Mutations in a nanobody directed at a bacterial DUF4926 domain-containing protein

A lone tyrosine, set among leucines and isoleucines, is the only aromatic residue at the nanobody's site on the target, a bacterial DUF4926 domain-containing protein. All structures and effects on binding described here come from computation, and none from experiment.

Target sequence: MNTECSQSSHFALCLNNEGYKASLEIGKLYRVIADEQATTHGLIRIVDESGEDYAFSVDRFYPIQLPQTIEAVLLTAS

Starting nanobody sequence: QLQLVESGGGLVQPGGSLRLSCEASGFISEILIMYWYRQAPGKQRELVAFITSDGGTYYADSVKGRFTISRDNAKNTVYLQMNSLRPEDTAIYYCVTLDFPYYSILTYWGKGTPVTVSS

This is the structural model for those sequences.
């Protein structure tokens, strides 16, 4: 069974910003918000350039695992 | 401060090869992601490839199988080996990275190195 459910990525790189060029920049790293309902519909919840979170097609993003120390700082800081 | 210096660009015939280098200096934090972007005249910037600190790589579909990204962590240097070059690869190639100052994520760009593929 090929699954990626064991990966727990809190950040993802944007690969495709078609239709969302004001909201997303290709190659930029965005925070991922856990959202099981989005996941079951093939979506990923992302805090975009506005600072608010929205669900986008998972195909637009590459999940990335940062070192734990850097993730802890970014996730717990304002 | 953080500086990115690209090199290795030039004029090459179709089917030829070039190796681009990007040396990073002045970093405050560990370099986690190094990217290559390119911008052809009259086009938007295009992500070409990236490499992560744990060795993960990504390639745009337009370059898969022809370009290889690699890194030398000891030198904070990233390479882009470009093989089987085509006229559509003509662009200015930029080295790009992230840094994490003051609980922020910032993107830094080099000045670019021009690549021209023509007969």
């Amino acid at each position: 069974m090929n699954t990626e459910c064991s990966q727990s990525s809190h950040f993802a790189l944007c690969l495709n910003n078609e239709g969302y060029k004001a909201s997303l920049e290709i190659g930029k790293l965005y925070r991922v918000i856990a959202d099981e309902q989005a996941t079951t519909h093939g979506l990923i919840r992302i805090v975009d350039e506005s600072g608010e979170d929205y669900a986008f097609s998972v195909d637009r993003f590459y999940p990335i695992q940062l070192p734990q120390t850097i993730e802890a700082v970014l996730l717990t800081a304002s | 401060q953080l500086q990115l210096v690209e090199s290795g660009g030039g004029l090459v015939q179709p089917g030829g090869s070039l190796r681009l280098s990007c040396e990073a200096s002045g970093f405050i934090s560990e370099i986690l992601i190094m990217y290559w972007y390119r911008q052809a005249p009259g086009k938007q910037r295009e992500l070409v490839a990236f490499i992560t600190s744990d060795g993960g790589t990504y390639y745009a579909d337009s370059v898969k199988g022809r370009f290889t990204i690699s890194r030398d962590n000891a030198k904070n240097t990233v390479y882009l080996q470009m093989n089987s070059l085509r006229p559509e690869d003509t662009a200015i190639y930029y080295c790009v990275t992230l840094d994490f100052p003051y609980y922020s994520i910032l993107t830094y760009w080099g000045k670019g190195t021009p690549v021209t593929v023509s007969s």

Numbering is sequential along each chain and follows no antibody scheme. Residues belong to the binder unless identified as the target's.

In the starting model, F50 of CDR2 rests against that tyrosine, target Y62, and against target L13, both on strands. Y35 and Y37 form hydrogen bonds to the backbone of target G27 and I26, respectively. CDR3 covers target L29 and a target helix bearing I70, V73, L74 and A77. Each variant is made from, and compared with, the best design so far.

Variant 1. F50Y with I105L underperforms the starting design in silico. Beforehand, F50 lies against target L13 and Y62, and I105 of CDR3 against target L29 and L74. The variant cannot be placed reliably on the target. An added hydroxyl or a relocated branch could fit these nonpolar surfaces poorly, but the two effects cannot be separated.

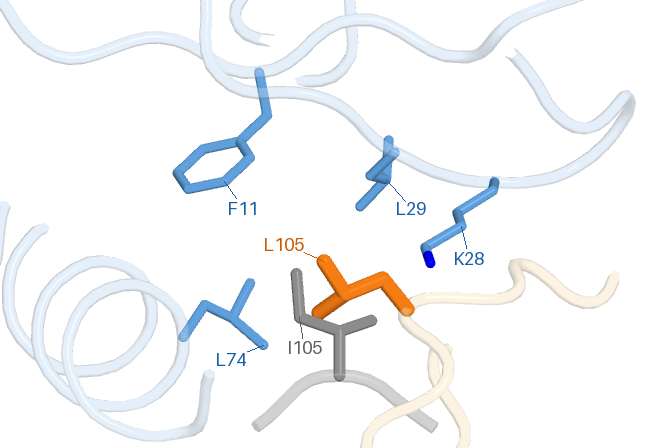
I105L beside target F11, K28, L29 and L74, with the old side chain gray, the new one orange and target residues blue. These views use one predicted model apiece and draw its polar contacts as dashes; a bond that most other predictions lack is treated as absent in the text.

Variant 2. I105T gives a predicted gain and is carried forward. The smaller, more polar threonine gives up isoleucine's packing with target L29 and L74 and only grazes target K28. The binder also shifts: L32 meets target L66, Y102 replaces Y103 at target A77, and Y103 replaces F100 at target I70. The benefit may stem from this rearrangement more than from threonine's own contact.

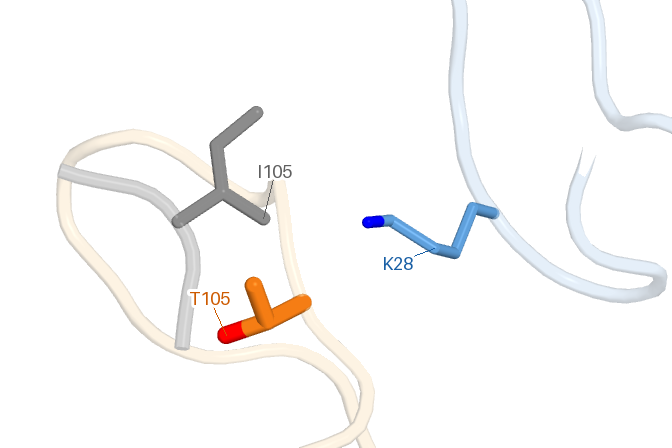
I105T near target K28, with the earlier binder overlaid on the new pose.

Variant 3. E30V, in CDR1, brings a predicted loss. Neither glutamate nor valine keeps a consistent contact with the target, while nearby L32 gains packing with target I70. These contacts do not explain the result.

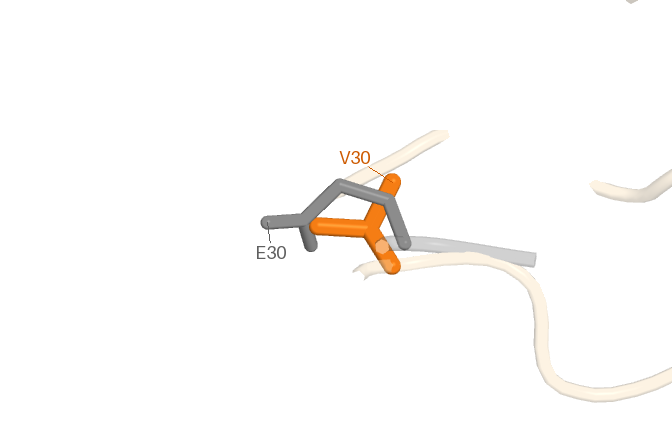
E30V, with no target residue close enough to draw.

Variant 4. The pair F50W and Y103M underperforms by a wide margin in silico. In the best design so far, F50 sits among target L13, L15 and Y62, and Y103 of CDR3 leans on target I70. No dependable arrangement emerges for the variant. Tryptophan may be too bulky for the strand patch, although the loss of the ring at 103 could also contribute.

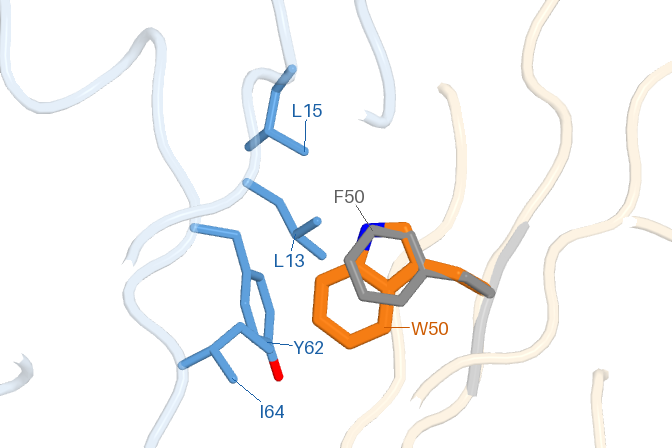
F50W overlaid on the earlier pose, with target L13, L15, Y62 and I64.

Variant 5. A large predicted loss follows G56A. This CDR2 glycine just brushes target Y62, and with alanine the binder's placement becomes uncertain. Glycine permits close approach and unusual backbone angles, so even a methyl group might crowd its surroundings or distort the turn.

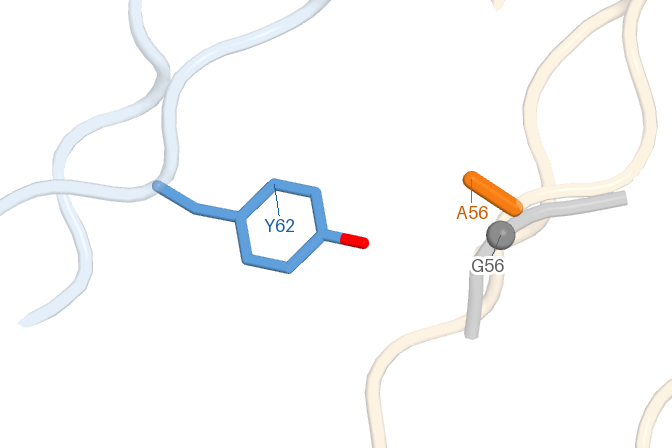
G56A beside target Y62.

Variant 6. L32Y combined with Y103F underperforms in silico. In CDR1, residue 32 trades target L66 for target P67 and I70. Residue 103, previously against target I70, now also reaches target L29, L66 and L74. Y35 gains target L13 and F100 gains target I70 and V73, while Y102 leaves target A77. The broader nonpolar contact offers no clear reason for the loss, and neither mutation can be singled out.

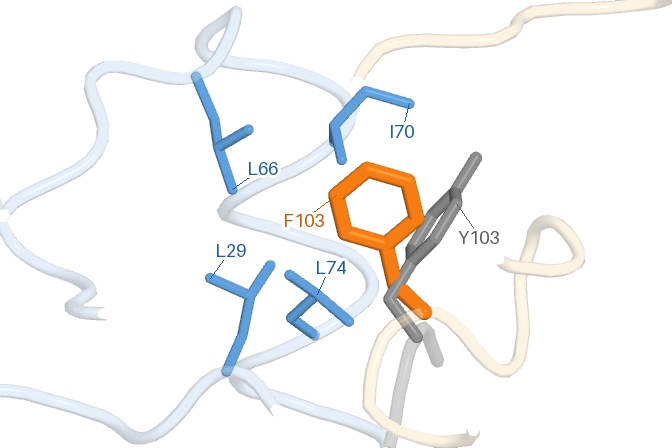
Y103F among target L29, L66, I70 and L74.

Variant 7. P101G produces a large predicted loss. The CDR3 proline makes only glancing contact with target V73 and L74, and the glycine variant has no well-defined position on the target. Exchanging the most constrained residue for the most flexible may loosen the loop that presents neighbouring F100.

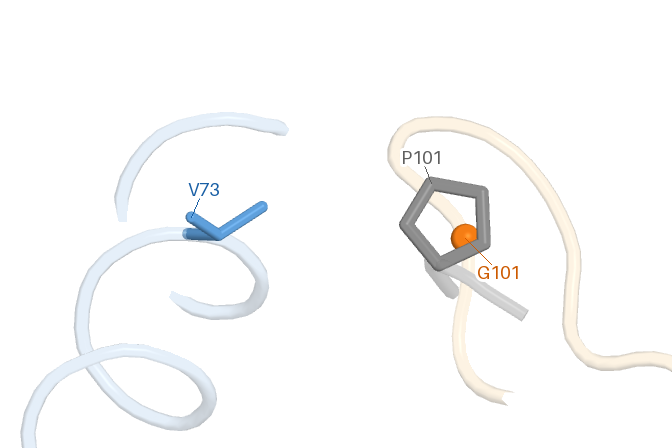
P101G beside target V73.

Variant 8. E30R strongly underperforms in silico. The glutamate has no persistent target partner at this stage, and the arginine variant yields no trustworthy model of the complex. Charge reversal might alter CDR1 or longer-range electrostatics, but direct contacts give no explanation.

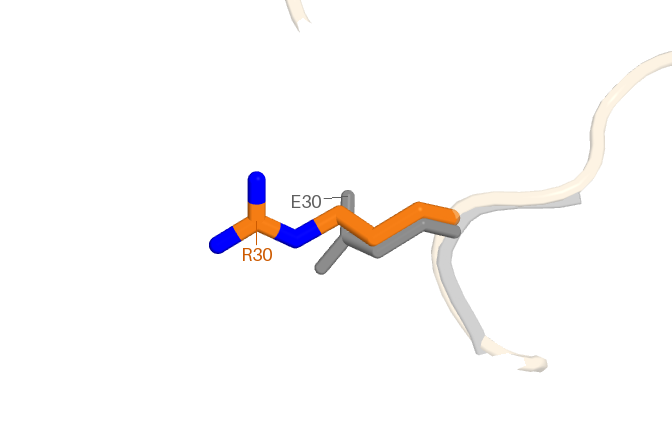
E30R overlaid on the earlier pose, with no target residue in drawing range.

Variant 9. With F50L alone, the result is a predicted loss. Phenylalanine spans target L13, L15 and Y62, whereas the leucine variant cannot be positioned with confidence. Leucine is also hydrophobic, which suggests that this patch calls for the flat face and reach of the ring as well.

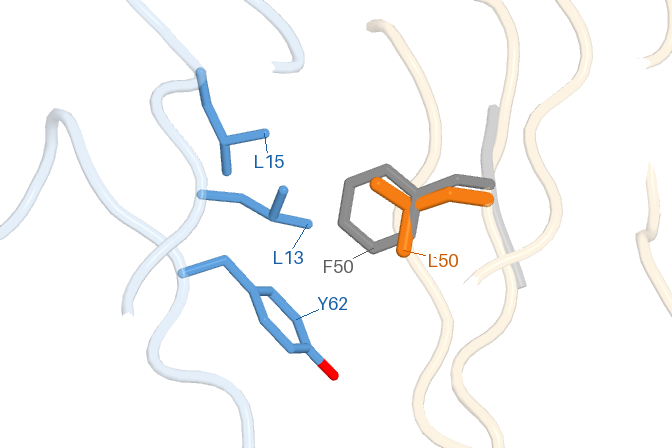
F50L with target L13, L15 and Y62.

Variant 10. D99Y outperforms the best design so far in silico and is retained alongside I105T. Neither side chain at this CDR3 position steadily touches the target, but other contacts change. E30 now meets target I70, and F100 adds target I70 and V73. Meanwhile T52, Y102 and Y103 release target I64, A77 and I70, respectively. Replacing a small acid with an aromatic residue may reshape the loop so that F100 lies more fully on the helix.

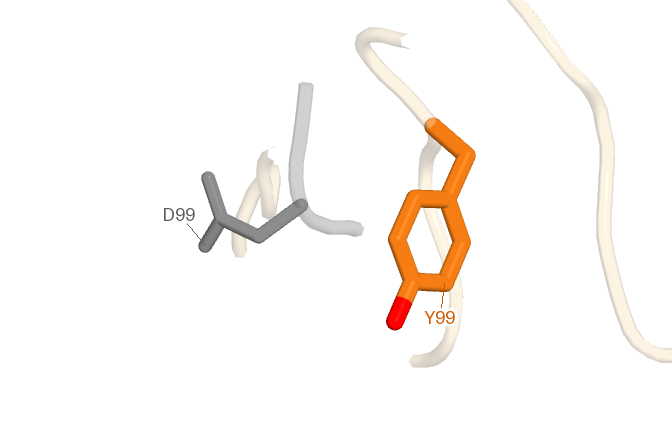
D99Y with the earlier binder overlaid on the new pose and no target residue near enough to draw.

Variant 11. S104T leaves the prediction essentially unchanged and is not kept. Serine and threonine at this CDR3 position both skim target L74. The hydroxyl is preserved, and the extra methyl group apparently finds little to pack against.

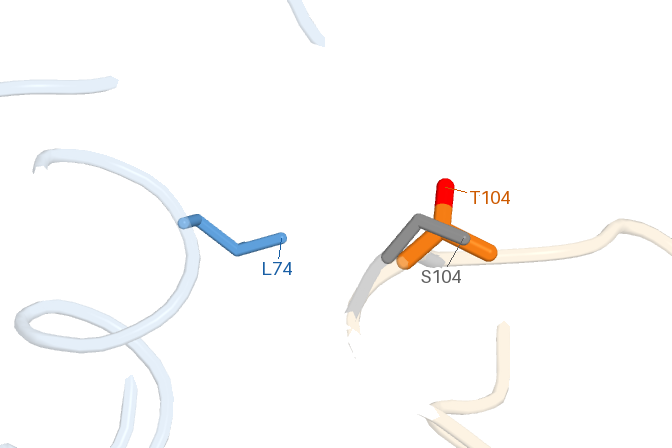
S104T beside target L74.

Variant 12. D54G leads to a large predicted loss. The CDR2 aspartate lightly touches target Q65, while glycine holds no regular contact. T105, which by now packs against target L74, also loses that contact. So faint a touch at 54 seems insufficient to explain the effect, and altered CDR2 geometry may change how the binder sits.

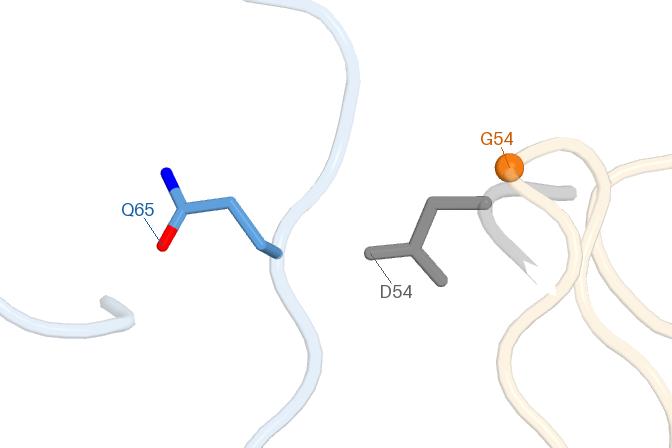
D54G beside target Q65.

Variant 13. Together, F50T and F100Y underperform heavily in silico. F50 had covered target L13, L15 and Y62, and F100 target I70, V73 and L74; the variant's contacts are too uncertain to assign. Threonine removes a ring from the strand patch, while tyrosine brings a hydroxyl toward the nonpolar helix face. Either or both could be responsible.

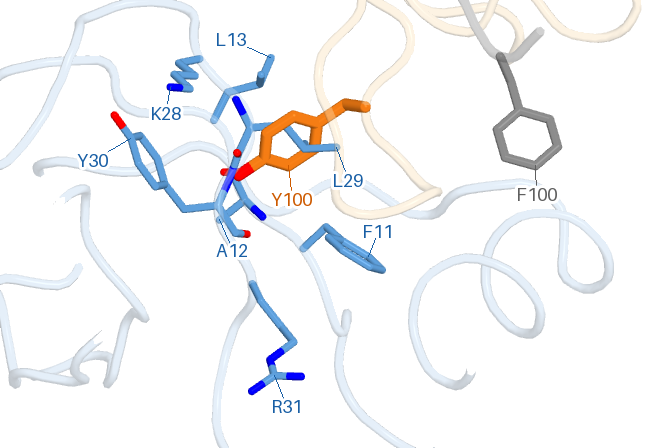
F100Y overlaid on the earlier pose, with target residues including F11, L13, K28 and L29.

Variant 14. L98M with P101A delivers a large predicted gain, and both CDR3 mutations are carried forward. Methionine keeps leucine's packing with target L29, and neither proline nor alanine at 101 is in sustained contact. Elsewhere, I33 and T52 both gain target I64. The unbranched methionine may adapt better to the target leucine, or alanine may relax the loop without the freedom of glycine. Neither mutation is tested alone, so the gain belongs to the pair.

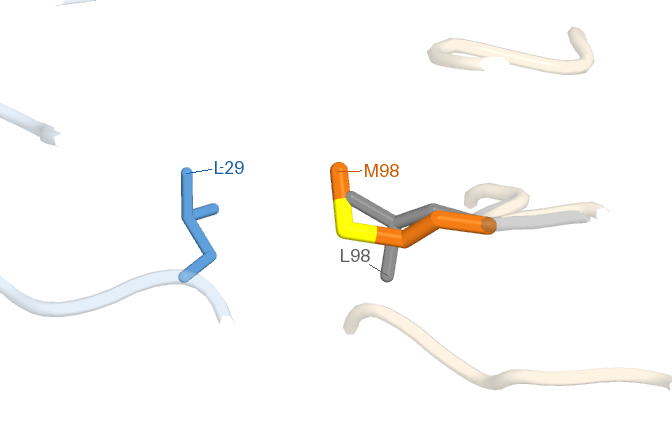
L98M beside target L29.

Variant 15. I28T is about neutral in silico and is not adopted. This CDR1 position makes no lasting target contact as either isoleucine or threonine, which may be why a more polar side chain is tolerated.

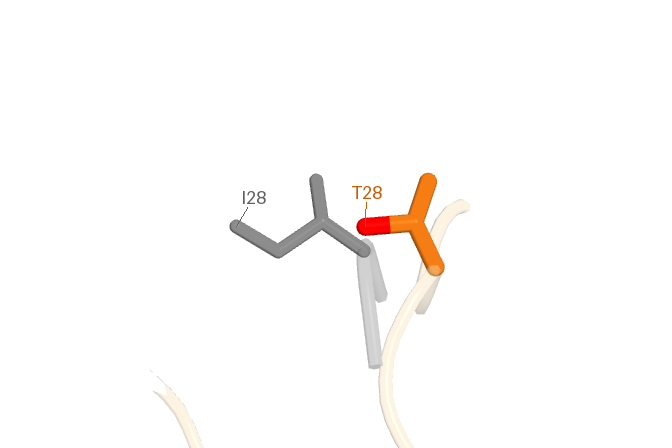
I28T, with no target residue close enough to show.

Variant 16. E30V, now made on the updated design, gives no appreciable predicted change, and glutamate stays. Both side chains rest against target I70, and L32 gains target L66. Valine may now substitute for the nonpolar stem of glutamate, whereas in variant 3 the position had no such contact.

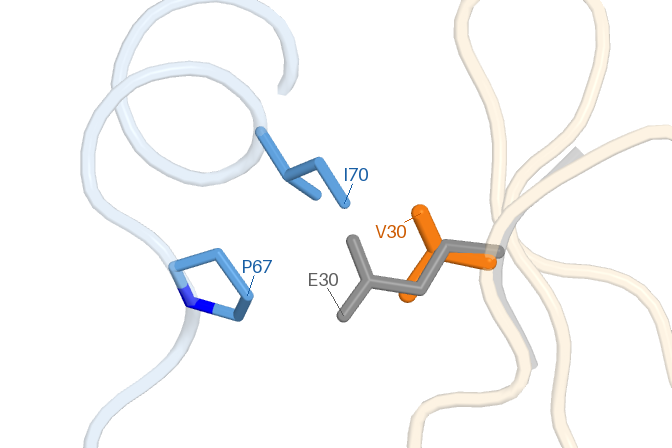
E30V with target P67 and I70.

Variant 17. M98F plus F100K results in a large predicted loss. M98 had contacted target L29, and F100 target I70, V73 and L74, but the variant finds no convincing orientation. Lysine's charge would be costly to bury against that helix, and a rigid ring at 98 might crowd target L29. Their separate contributions are unknown.

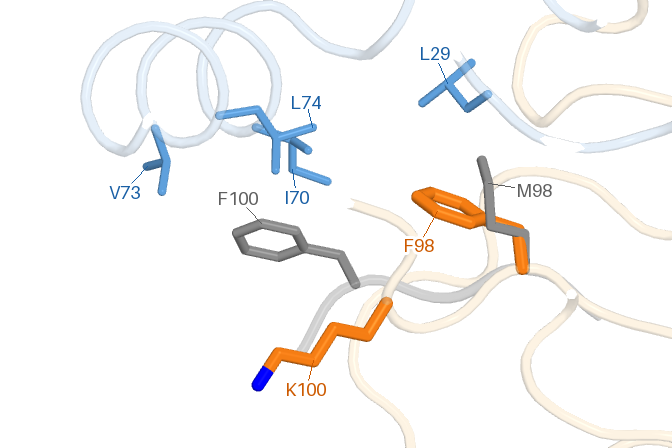
M98F and F100K overlaid on the earlier pose, with target L29, I70, V73 and L74.

Variant 18. The reversion Y99D underperforms markedly in silico. Y99 has no stable target contact, yet restoring aspartate leaves the modelled complex poorly defined. This agrees with variant 10 and suggests an indirect role for position 99, perhaps in organizing CDR3.

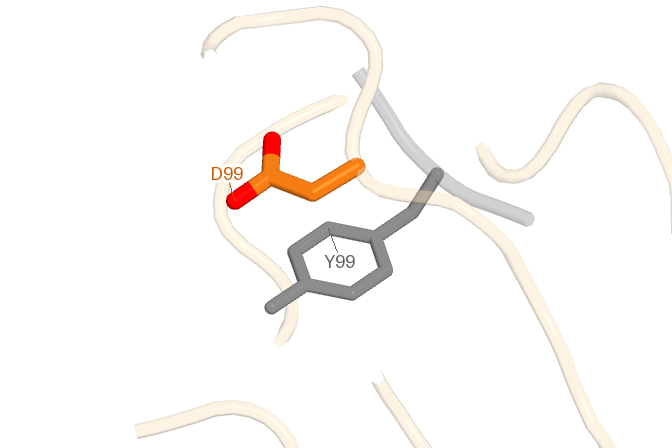
Y99D, with no target residue within drawing distance.

The best design overall is variant 14, which carries L98M, D99Y, P101A and I105T, all in CDR3. It far outperforms the starting design in silico, and its interface is predicted with confidence.

Final nanobody sequence: QLQLVESGGGLVQPGGSLRLSCEASGFISEILIMYWYRQAPGKQRELVAFITSDGGTYYADSVKGRFTISRDNAKNTVYLQMNSLRPEDTAIYYCVTMYFAYYSTLTYWGKGTPVTVSS

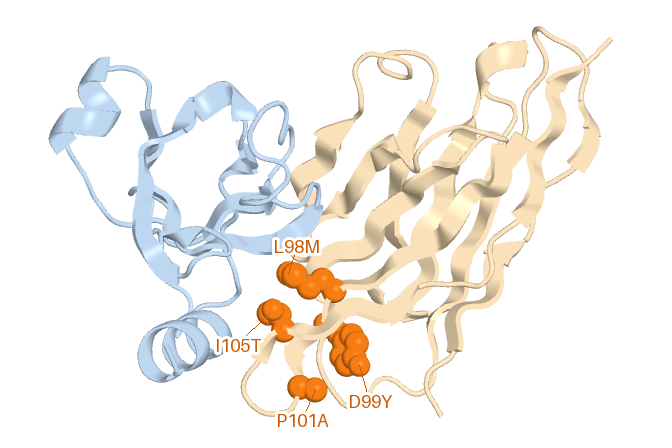
The final complex, with the target pale blue, the binder pale orange and side chains that differ from the start as orange spheres.

The predictions favor a binder that sets a phenylalanine on each of the target's main hydrophobic patches: F50 on target L13, L15 and Y62, and F100 on target I70, V73 and L74. Y58, I33 and T52 extend the first patch as far as target I64. E30, L32, Y103 and T105 line the helix, and M98 supplies a flexible nonpolar chain to target L29. The hydrogen bonds from Y35 and Y37 to the target backbone, and the packing of L47 against target I26, are present at both start and finish, although no mutation probes them.

Within CDR3, the predictions also favor threonine over isoleucine at 105, tyrosine over aspartate at 99, and methionine at 98 paired with alanine at 101, even though 99 and 101 lack steady target contacts. They disfavor glycine at 54 or 101, alanine in place of G56, arginine at 30 and leucine at 50. The other replacements of F50, and tyrosine or lysine at 100, also appear best avoided, though that evidence comes only from paired mutations.